# Fitting a nanobody to a hydrophobic patch with a polar rim

How does a binder cover a greasy surface while satisfying the polar groups beside it? This site, on a cytoplasmic protein from Thermodesulfobacteriota, sets hydrophobic helix faces next to acidic side chains and a polar loop. Burying hydrocarbon is generally favorable, but polar groups stripped of water need new partners.

Target sequence: MKKNRTAIFAFKGNPICFVHVLLNAIDLHEKKAEVKIILEGEATKLIAELRKSEHSLHVLYEKAKELNLIDAVCRACAMKMGVLEVAETEGFRIADDMKGHAGMAPYLAQGYEIITL

Starting nanobody: QVQLVESGGGLVQAGGSLRLSCAASGFTLSPQLSWWYRQAPGKEREWVAAIIPIGNRIWYADSVKGRFTISRDNAKNTVYLQMNSLKPEDTAVYYCNVFDMEATTDEYAYWGQGTQVTVSA

Predicted complex (target, then binder):
Amino acid sequence: MKKNRTAIFAFKGNPICFVHVLLNAIDLHEKKAEVKIILEGEATKLIAELRKSEHSLHVLYEKAKELNLIDAVCRACAMKMGVLEVAETEGFRIADDMKGHAGMAPYLAQGYEIITL
Amino acid sequence: QVQLVESGGGLVQAGGSLRLSCAASGFTLSPQLSWWYRQAPGKEREWVAAIIPIGNRIWYADSVKGRFTISRDNAKNTVYLQMNSLKPEDTAVYYCNVFDMEATTDEYAYWGQGTQVTVSA
Repeated sequence: MKKNRTAIFAFKGNPICFVHVLLNAIDLHEKKAEVKIILEGEATKLIAELRKSEHSLHVLYEKAKELNLIDAVCRACAMKMGVLEVAETEGFRIADDMKGHAGMAPYLAQGYEIITL
Repeated sequence: QVQLVESGGGLVQAGGSLRLSCAASGFTLSPQLSWWYRQAPGKEREWVAAIIPIGNRIWYADSVKGRFTISRDNAKNTVYLQMNSLKPEDTAVYYCNVFDMEATTDEYAYWGQGTQVTVSA
């Protein structure tokens, strides 16, 4: 079976939803699949929450960052959620190629399959 | 009602060993993300070891690799931290934390009360 390239666009800010984004991305990575996470919508606010060492998802979040799985944060969404400065301080790539938002088109052009969560 | 209770802390000489326990009630540990934190006086809380539900993966902070071992006994619904070759810098309150991936309420993250570990020179 041909390995897939997966781009996971995370929209929901609920940790119950986001834990599955993190687990799947790490699992795919460990199985040698190519995977990227793109933070959009309410999910962008999680960078401010999960950077705190006492958050239960902190370890998974830090592992995803260590593995370079978080590819981009949507500029417009991060601004709306009040976390743009946090995203910049964390060193994330800020994507705005679709009129201020992170678009799916560049990932499709690179052969990624898009999954939204 | 969900509860996490840590035990096993105490005073130990440098080079010694301790085994911490985190007993869970009100939910089943085996499918959940479980981890140990510690917090030394005047320091920020830091994670130490984790059991991840991805094939029971185990991760350690660099400062404890090779000295600490996390494990889980599903029959006792308990997570353990075996701490060997203890150093004075391991002195801290140790907490267990569980993220309940099956939560149906807003309460999905649980902490124990902590257990003190003190390592003398």

Numbering is sequential along each chain, with no antibody scheme. The target's helices present Pro15, Ile16, Val19, Leu23, Ile26, Leu57, Val59 and Leu60, bordered by Asp27 and Glu30. Its loop comprises Ser53, Glu54, His55 and Ser56.

All structures and effects on binding here are computed, not measured. Each mutant is built on and compared with the parent, the best design so far.

## Y108R/A109F

In the binder's CDR3, Tyr108 rests on target Pro15 and Ile16, while Ala109 grazes target Ser56. What happens with arginine and phenylalanine in their places?

Result: The mutant ranks lower, and the starting design remains the parent. No reliable complex is predicted, though a charged side chain plausibly suits those hydrophobic residues poorly.

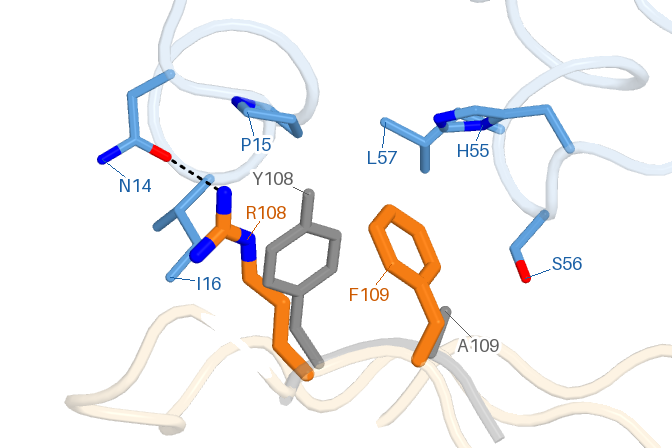
Y108R/A109F near target Pro15, Ile16 and Ser56, with old side chains gray, new ones orange and target residues blue. Here and below, any dashes link polar atoms that lie close in one sampled model; a bond that most other predictions lack is treated as absent in the text.

## W35Q/Y108W

Binder Trp35, in CDR1, lies against target Ser56 and Val59 and hydrogen-bonds to the Ser56 backbone. What if it shrinks to glutamine while Tyr108, on target Pro15 and Ile16, grows to tryptophan?

Result: This pair ranks higher and becomes the parent. Gln35 keeps the hydrogen bond without the packing, and Trp108 covers the same residues as tyrosine. Binder Tyr37 gains a bond to the target His55 backbone, while binder Trp111 leaves target Glu54. A slimmer polar group may suit the loop, or a broader ring the helix.

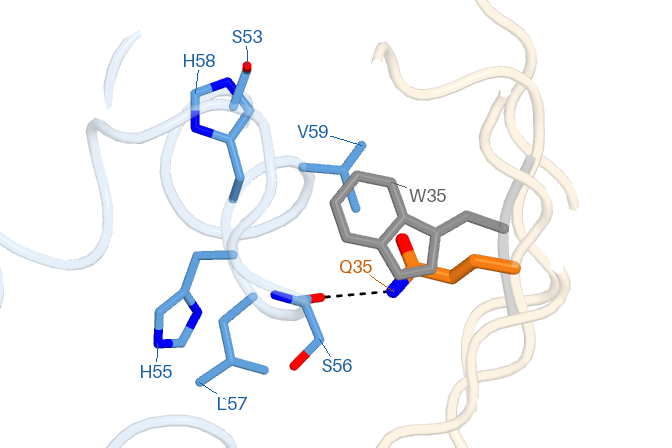
W35Q beside target Ser56 and Val59.

## L33F/I54Q/N97Q/A109Q

Binder Leu33 (CDR1) contacts target Leu60, and Ile54 (CDR2) meets target Leu23, Ile26 and Asp27. In CDR3, Asn97 and Ala109 only brush target Ser56. How do a phenylalanine and three glutamines compare?

Result: They rank higher, and all four carry forward. Phe33 spans target Val19, Leu23, Leu57 and Leu60, while Gln54 retains only Leu23. Gln97 hydrogen-bonds to the target Glu54 backbone, and Gln109 to the backbone and side chain of target Ser56. In the framework, Tyr37 switches to the target Ser53 backbone and Arg45 forms a salt bridge with target Glu54. Glutamine's reach may help satisfy the loop, although no edit is tested alone.

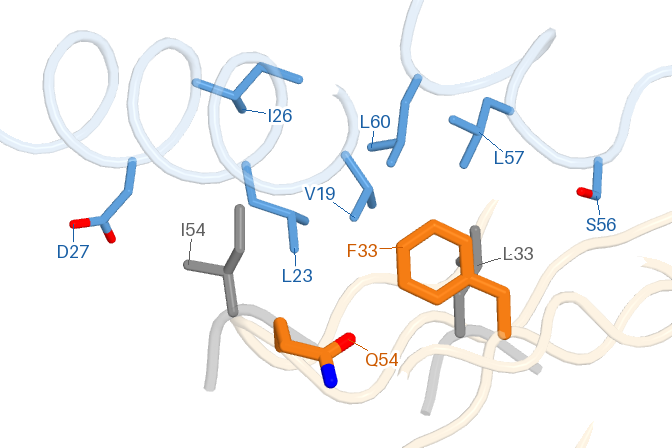
L33F/I54Q among target Val19, Leu23, Asp27 and Leu60.

## F33Q/Q35F/F99I/M101L

Binder Phe33 covers the helical patch and Gln35 bonds to target Ser56. In CDR3, Phe99 touches target Pro15, Ile16, Val19, Ser56 and Leu57, and Met101 touches Val19. What follows from swapping the first two and placing isoleucine and leucine at the others?

Result: The design ranks far lower, with no dependable pose. Polarity may now be misplaced, with an amide facing hydrocarbon and a phenyl ring facing backbone.

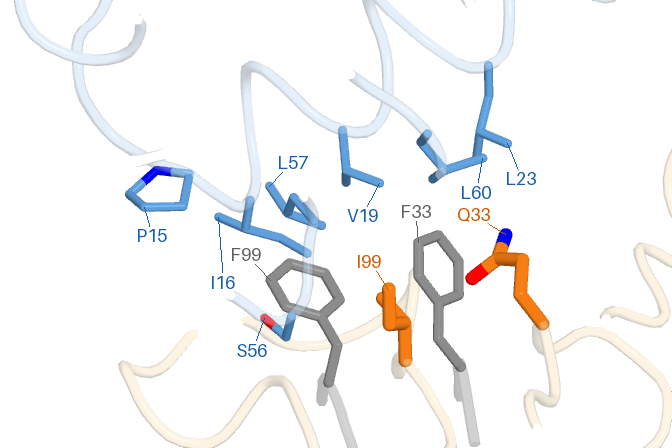
F33Q/F99I near target Val19, Leu57 and Leu60.

## F33W/Q35I

Binder Phe33 lies on target Val19, Leu23, Leu57 and Leu60, and Gln35 bonds to the target Ser56 backbone. How do tryptophan and isoleucine fare there?

Result: They rank far lower, and the binder cannot be placed with confidence. Isoleucine's side chain cannot hydrogen-bond, and tryptophan may crowd the helices.

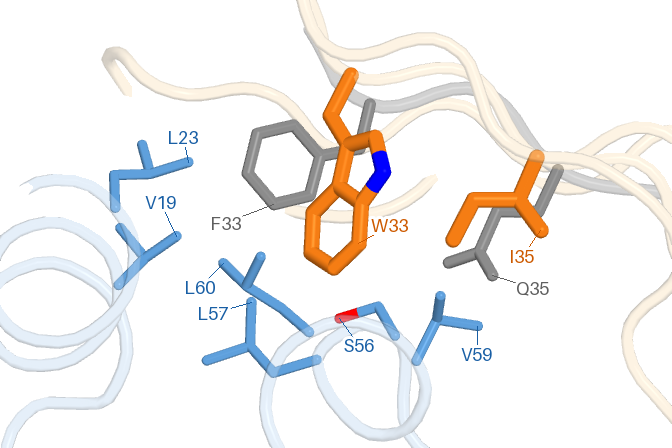
F33W/Q35I near target Leu23, Ser56 and Leu60.

## I52W/W108Y

Binder Ile52, in CDR2, touches target Leu60. In this parent, Trp108 reaches target His55 as well as Pro15 and Ile16. What if the first grows and the second reverts to tyrosine?

Result: The mutant ranks far lower. Trp52 adds target Leu23 and Ile26, but Tyr108 misses His55, and binder Arg45 loses its salt bridge. Extra helix coverage apparently does not offset the losses at the loop.

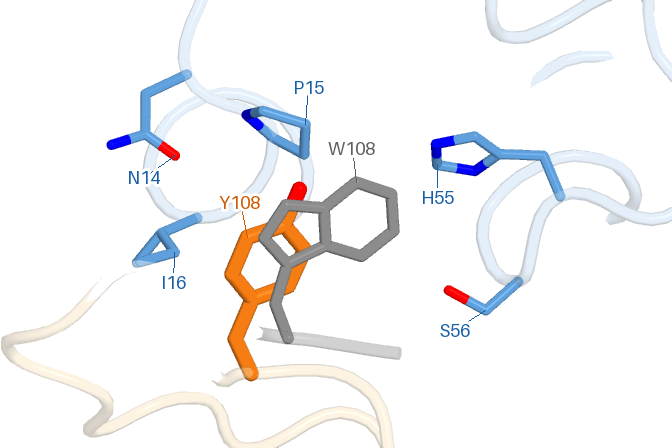
W108Y beside target Pro15, Ile16 and His55.

## F33P/W108Y

Suppose the same reversion, beside target His55, accompanies proline in place of binder Phe33 on the helical patch. Which way does the ranking move?

Result: This combination ranks far lower. Pro33 only skims target Leu23, and the His55 contact and Arg45 salt bridge disappear again. Binder Glu44 also approaches target Glu54, suggesting charge repulsion, and proline may distort the binder's backbone.

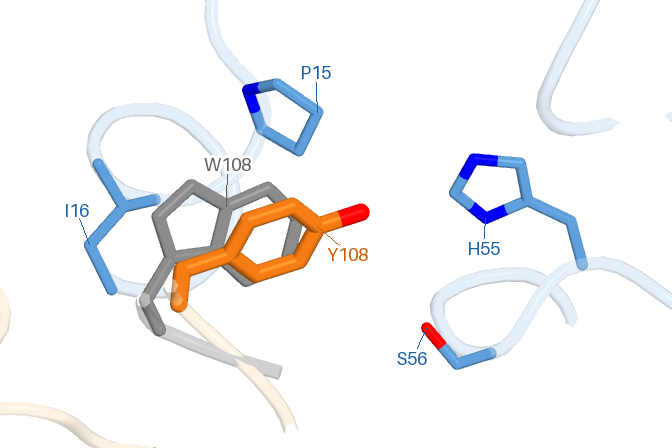
W108Y near target Pro15, Ile16 and His55, with the old binder laid onto the new pose.

## F99D/A103S

Binder Phe99 sits among target Pro15, Ile16, Val19, Ser56 and Leu57, and its CDR3 neighbor Ala103 touches Ile16. What do aspartate and serine do here?

Result: No trustworthy pose emerges, and the mutant ranks far lower. Burying a carboxylate among hydrophobic side chains is a likely cost.

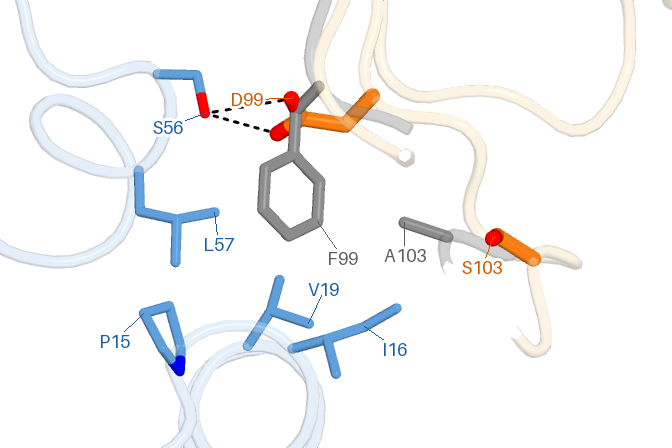
F99D/A103S near target Ile16, Val19 and Leu57.

## F33Y/A50I/F99L/D100N

Binder Phe33 and Phe99 share target Val19 and Leu57. Ala50 (CDR2) grazes target Val59, and Asp100 (CDR3) grazes target Ile16. How do these fairly conservative edits add up?

Result: Together they rank far lower. Tyr33 keeps only target Leu23 and Leu99 only target Leu57, while Ile50 and Asn100 remain marginal. The Arg45 salt bridge is lost too. A poorly accommodated hydroxyl at 33 or the missing ring at 99 could be responsible.

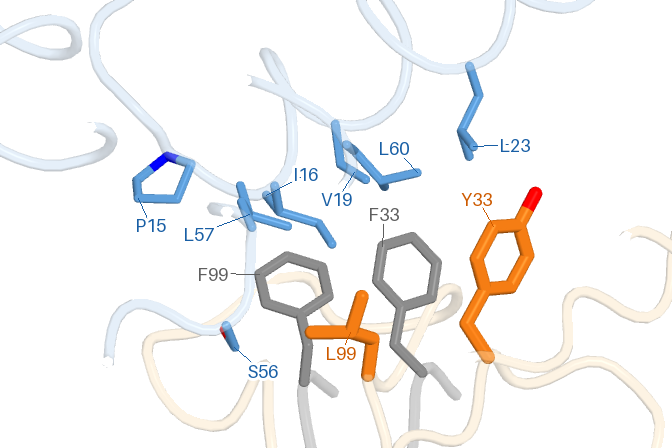
F33Y/F99L among target Val19, Leu23 and Leu57.

## R57W/F99S

Binder Arg57, in CDR2, pairs with target Glu30 at the rim, while Phe99 covers the patch around target Val19. What if the rim gains a ring and the center gives one up?

Result: The exchange ranks far lower. Trp57 lies along target Leu23, Ile26, Asp27 and Glu30, hydrogen-bonding to the last, and Ser99 bonds to target Ser56. These gains seem unable to repay the loss of central packing and of the Arg57 and Arg45 salt bridges.

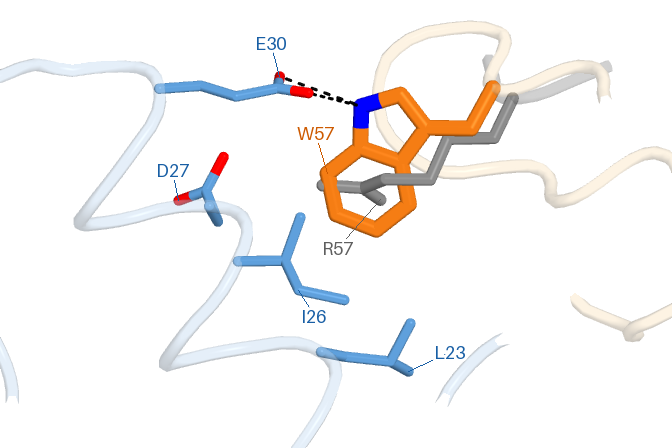
R57W beside target Leu23, Ile26, Asp27 and Glu30.

## F33L/Q54I/Q97Y/F99L

Binder Phe33 and Gln54, both on target Leu23, return to their starting identities. Gln97, bonded to the target Glu54 backbone, becomes tyrosine, and the central Phe99 becomes leucine. Where does this mutant land?

Result: It ranks far lower. Leu33 scarcely reaches target Leu60, and Ile54 meets target Asp27. Tyr97 bonds to target Ser56 instead, while Leu99 loses target Pro15 and Ser56. Binder Tyr37 also releases the target Ser53 backbone, so a poorer fit to the loop may contribute.

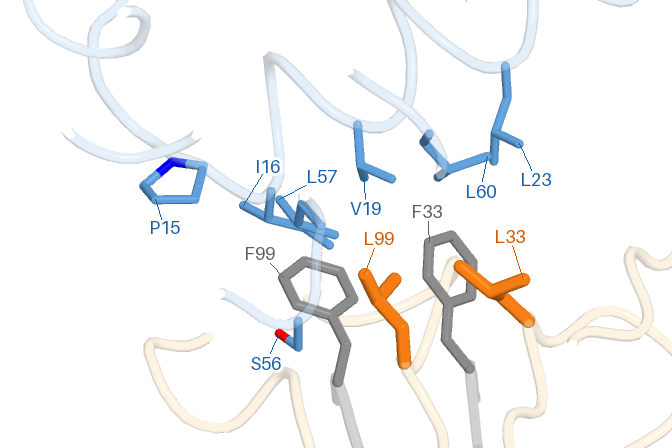
F33L/F99L near target Pro15, Val19 and Leu60.

## Q35K/I52V/Q97N/W108F

Binder Gln35 and Gln97 bond to the target loop's backbone, Ile52 touches target Leu60, and Trp108 reaches target His55. What comes of lysine at 35 and smaller relatives at the other three?

Result: The set ranks far lower. Lys35 and Asn97 both bond to target Ser56, but Val52 loses Leu60, Phe108 loses His55, and the Arg45 salt bridge opens. Bonds to Ser56 seem insufficient to replace broader contact.

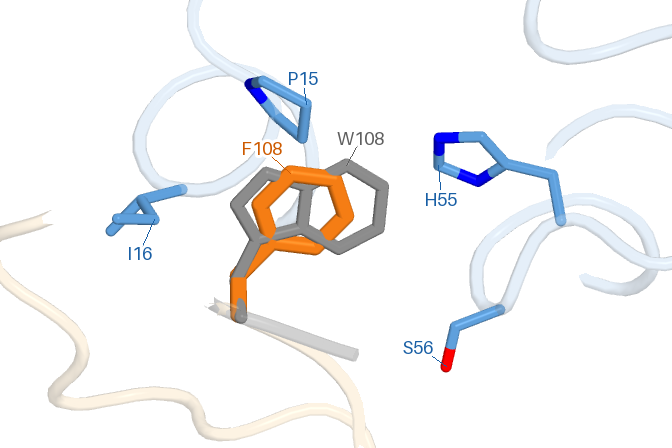
W108F beside target Pro15, Ile16 and His55.

## Q54F/A103W/W108M/Q109H

Binder Gln54 touches target Leu23, Ala103 and Trp108 share target Ile16, and Gln109 bonds to target Ser56. What happens when position 108 gives up its ring and the other three acquire one?

Result: This design ranks far lower. Phe54 hardly meets Leu23, and Trp103 finds no new partner. Met108 loses target His55, while His109 and binder Gln97 lose their bonds to the target's backbone, which may explain the drop.

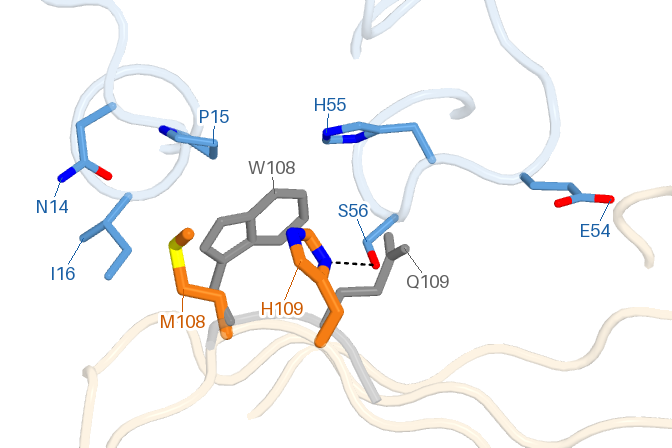
W108M/Q109H near target Pro15, His55 and Ser56.

## F99Y/A103G

Binder Phe99 and Ala103 both contact target Ile16, with the ring extending to target Val19 and Leu57. What is the effect of adding a hydroxyl to one and removing a methyl from the other?

Result: The mutant ranks far lower and has no convincing pose. The hydroxyl may lack room or a partner, or glycine may loosen CDR3.

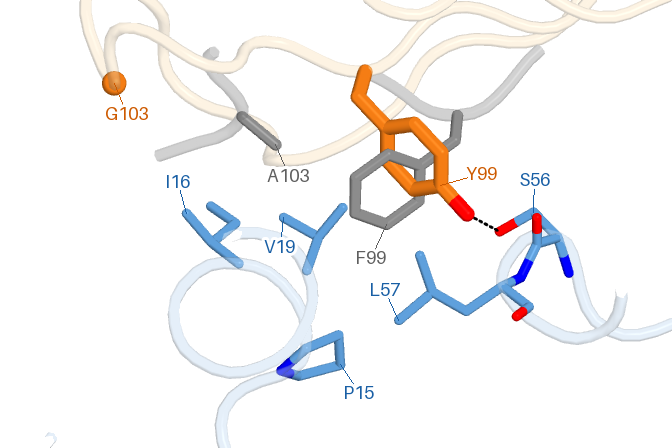
F99Y/A103G near target Ile16, Val19 and Leu57.

## F33I/E107Q

Binder Phe33 contacts target Val19, Leu23, Leu57 and Leu60, whereas Glu107 in CDR3 has no lasting target partner. How do isoleucine and a neutral glutamine compare?

Result: The pair ranks higher and becomes the parent. Ile33 only brushes Val19 and Leu60, and Gln107 makes no stable contact, so contacts do not explain the gain. Removing a negative charge near an acidic site might help, as might a β-branched residue supporting the binder's fold.

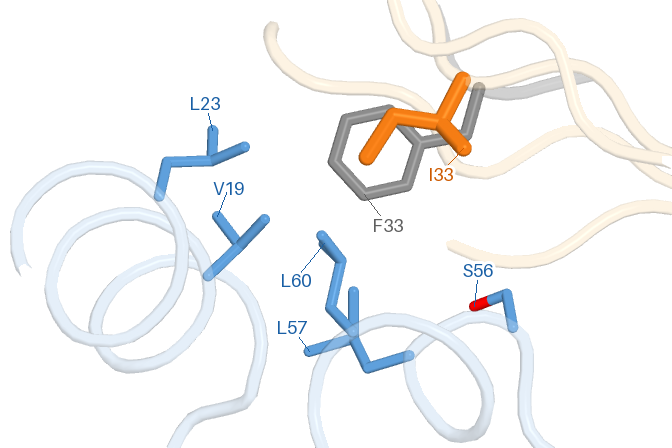
F33I among target Val19, Leu23, Leu57 and Leu60.

## A50F/R57I/Q97N/T105F

Binder Ala50 and Thr105 (CDR3) lightly touch target Val59 and Ile16, respectively. Arg57 pairs with target Glu30, and Gln97 bonds to the target Glu54 backbone. What do three hydrophobic replacements and a shorter amide bring?

Result: They rank far lower. Phe50 settles on target Val59 and Leu60, but Phe105 finds no steady partner and Ile57 cannot form a salt bridge. Asn97 bonds to target Ser56 instead, and binder Arg45 leaves Glu54. The polar losses probably outweigh the added packing.

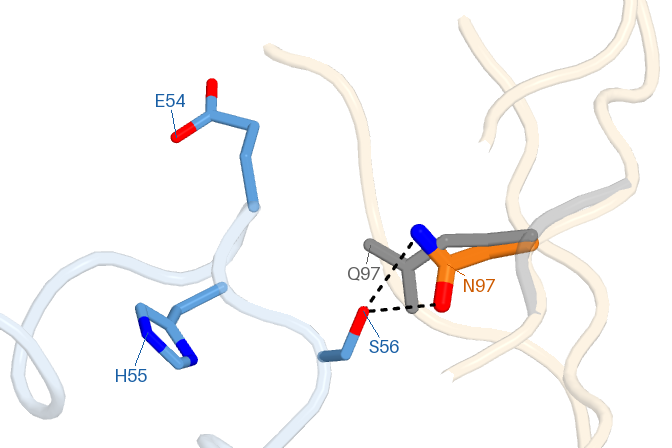
Q97N beside target Glu54, His55 and Ser56.

## I33L/Q35W/Q54P/W108Y

Binder Ile33 skims the helices, Gln35 bonds to target Ser56, and Trp108 reaches target His55. What if all three revert while Gln54, on target Leu23, becomes proline?

Result: The mutant ranks far lower. Leu33 and Trp35 add helix packing, but Pro54 loses Leu23, Tyr108 loses His55, and binder Tyr37 and Arg45 lose their bonds to the loop. Again, the helices seem to gain at the loop's expense.

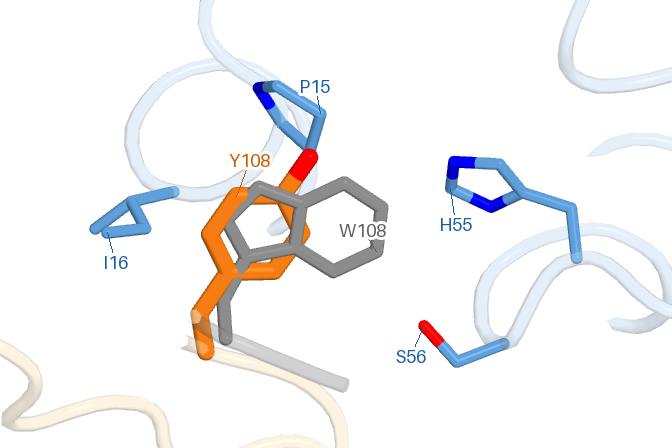
W108Y near target Pro15, Ile16 and His55.

## What this target wants

The best design is the F33I/E107Q mutant. It ranks far higher than the start, has a confidently predicted interface, and carries L33I/W35Q/I54Q/N97Q/E107Q/Y108W/A109Q overall.

Final sequence: QVQLVESGGGLVQAGGSLRLSCAASGFTLSPQISQWYRQAPGKEREWVAAIIPQGNRIWYADSVKGRFTISRDNAKNTVYLQMNSLKPEDTAVYYCQVFDMEATTDQWQYWGQGTQVTVSA

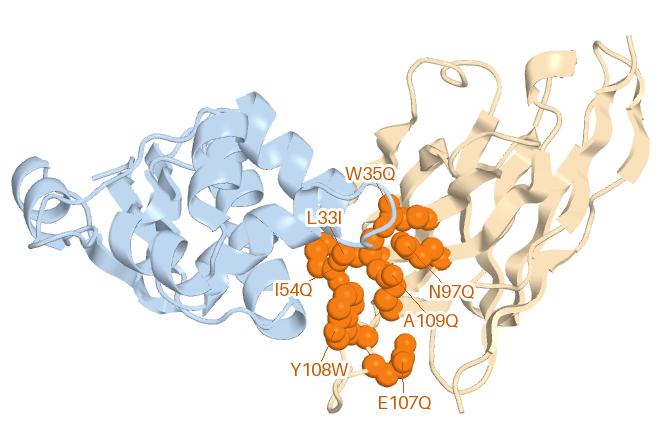
The final complex, with the target pale blue, the binder pale orange and side chains that differ from the start as orange spheres.

Every mutant combines edits, so preferences at single positions remain inferences. Over the target's helices, the predictions favor phenylalanine at binder position 99, against Pro15, Val19 and Leu57, and tryptophan at 108, stretching from Pro15 and Ile16 to the loop's His55. Binder Trp47, Ile52, Trp59, Met101 and Ala103 complete the hydrophobic cover. Position 33 appears not to need extensive contact, since isoleucine serves there.

At the rim, the predictions favor polar side chains with reach. Binder Gln35, Gln97, Gln109 and Tyr37 hydrogen-bond to the target loop's backbone, while binder Arg45 and Arg57 pair with target Glu54 and Glu30, respectively.

The predictions argue against replacing Phe99, shrinking Trp108, shortening Gln97, or adding hydrophobic bulk at the cost of those hydrogen bonds and salt bridges.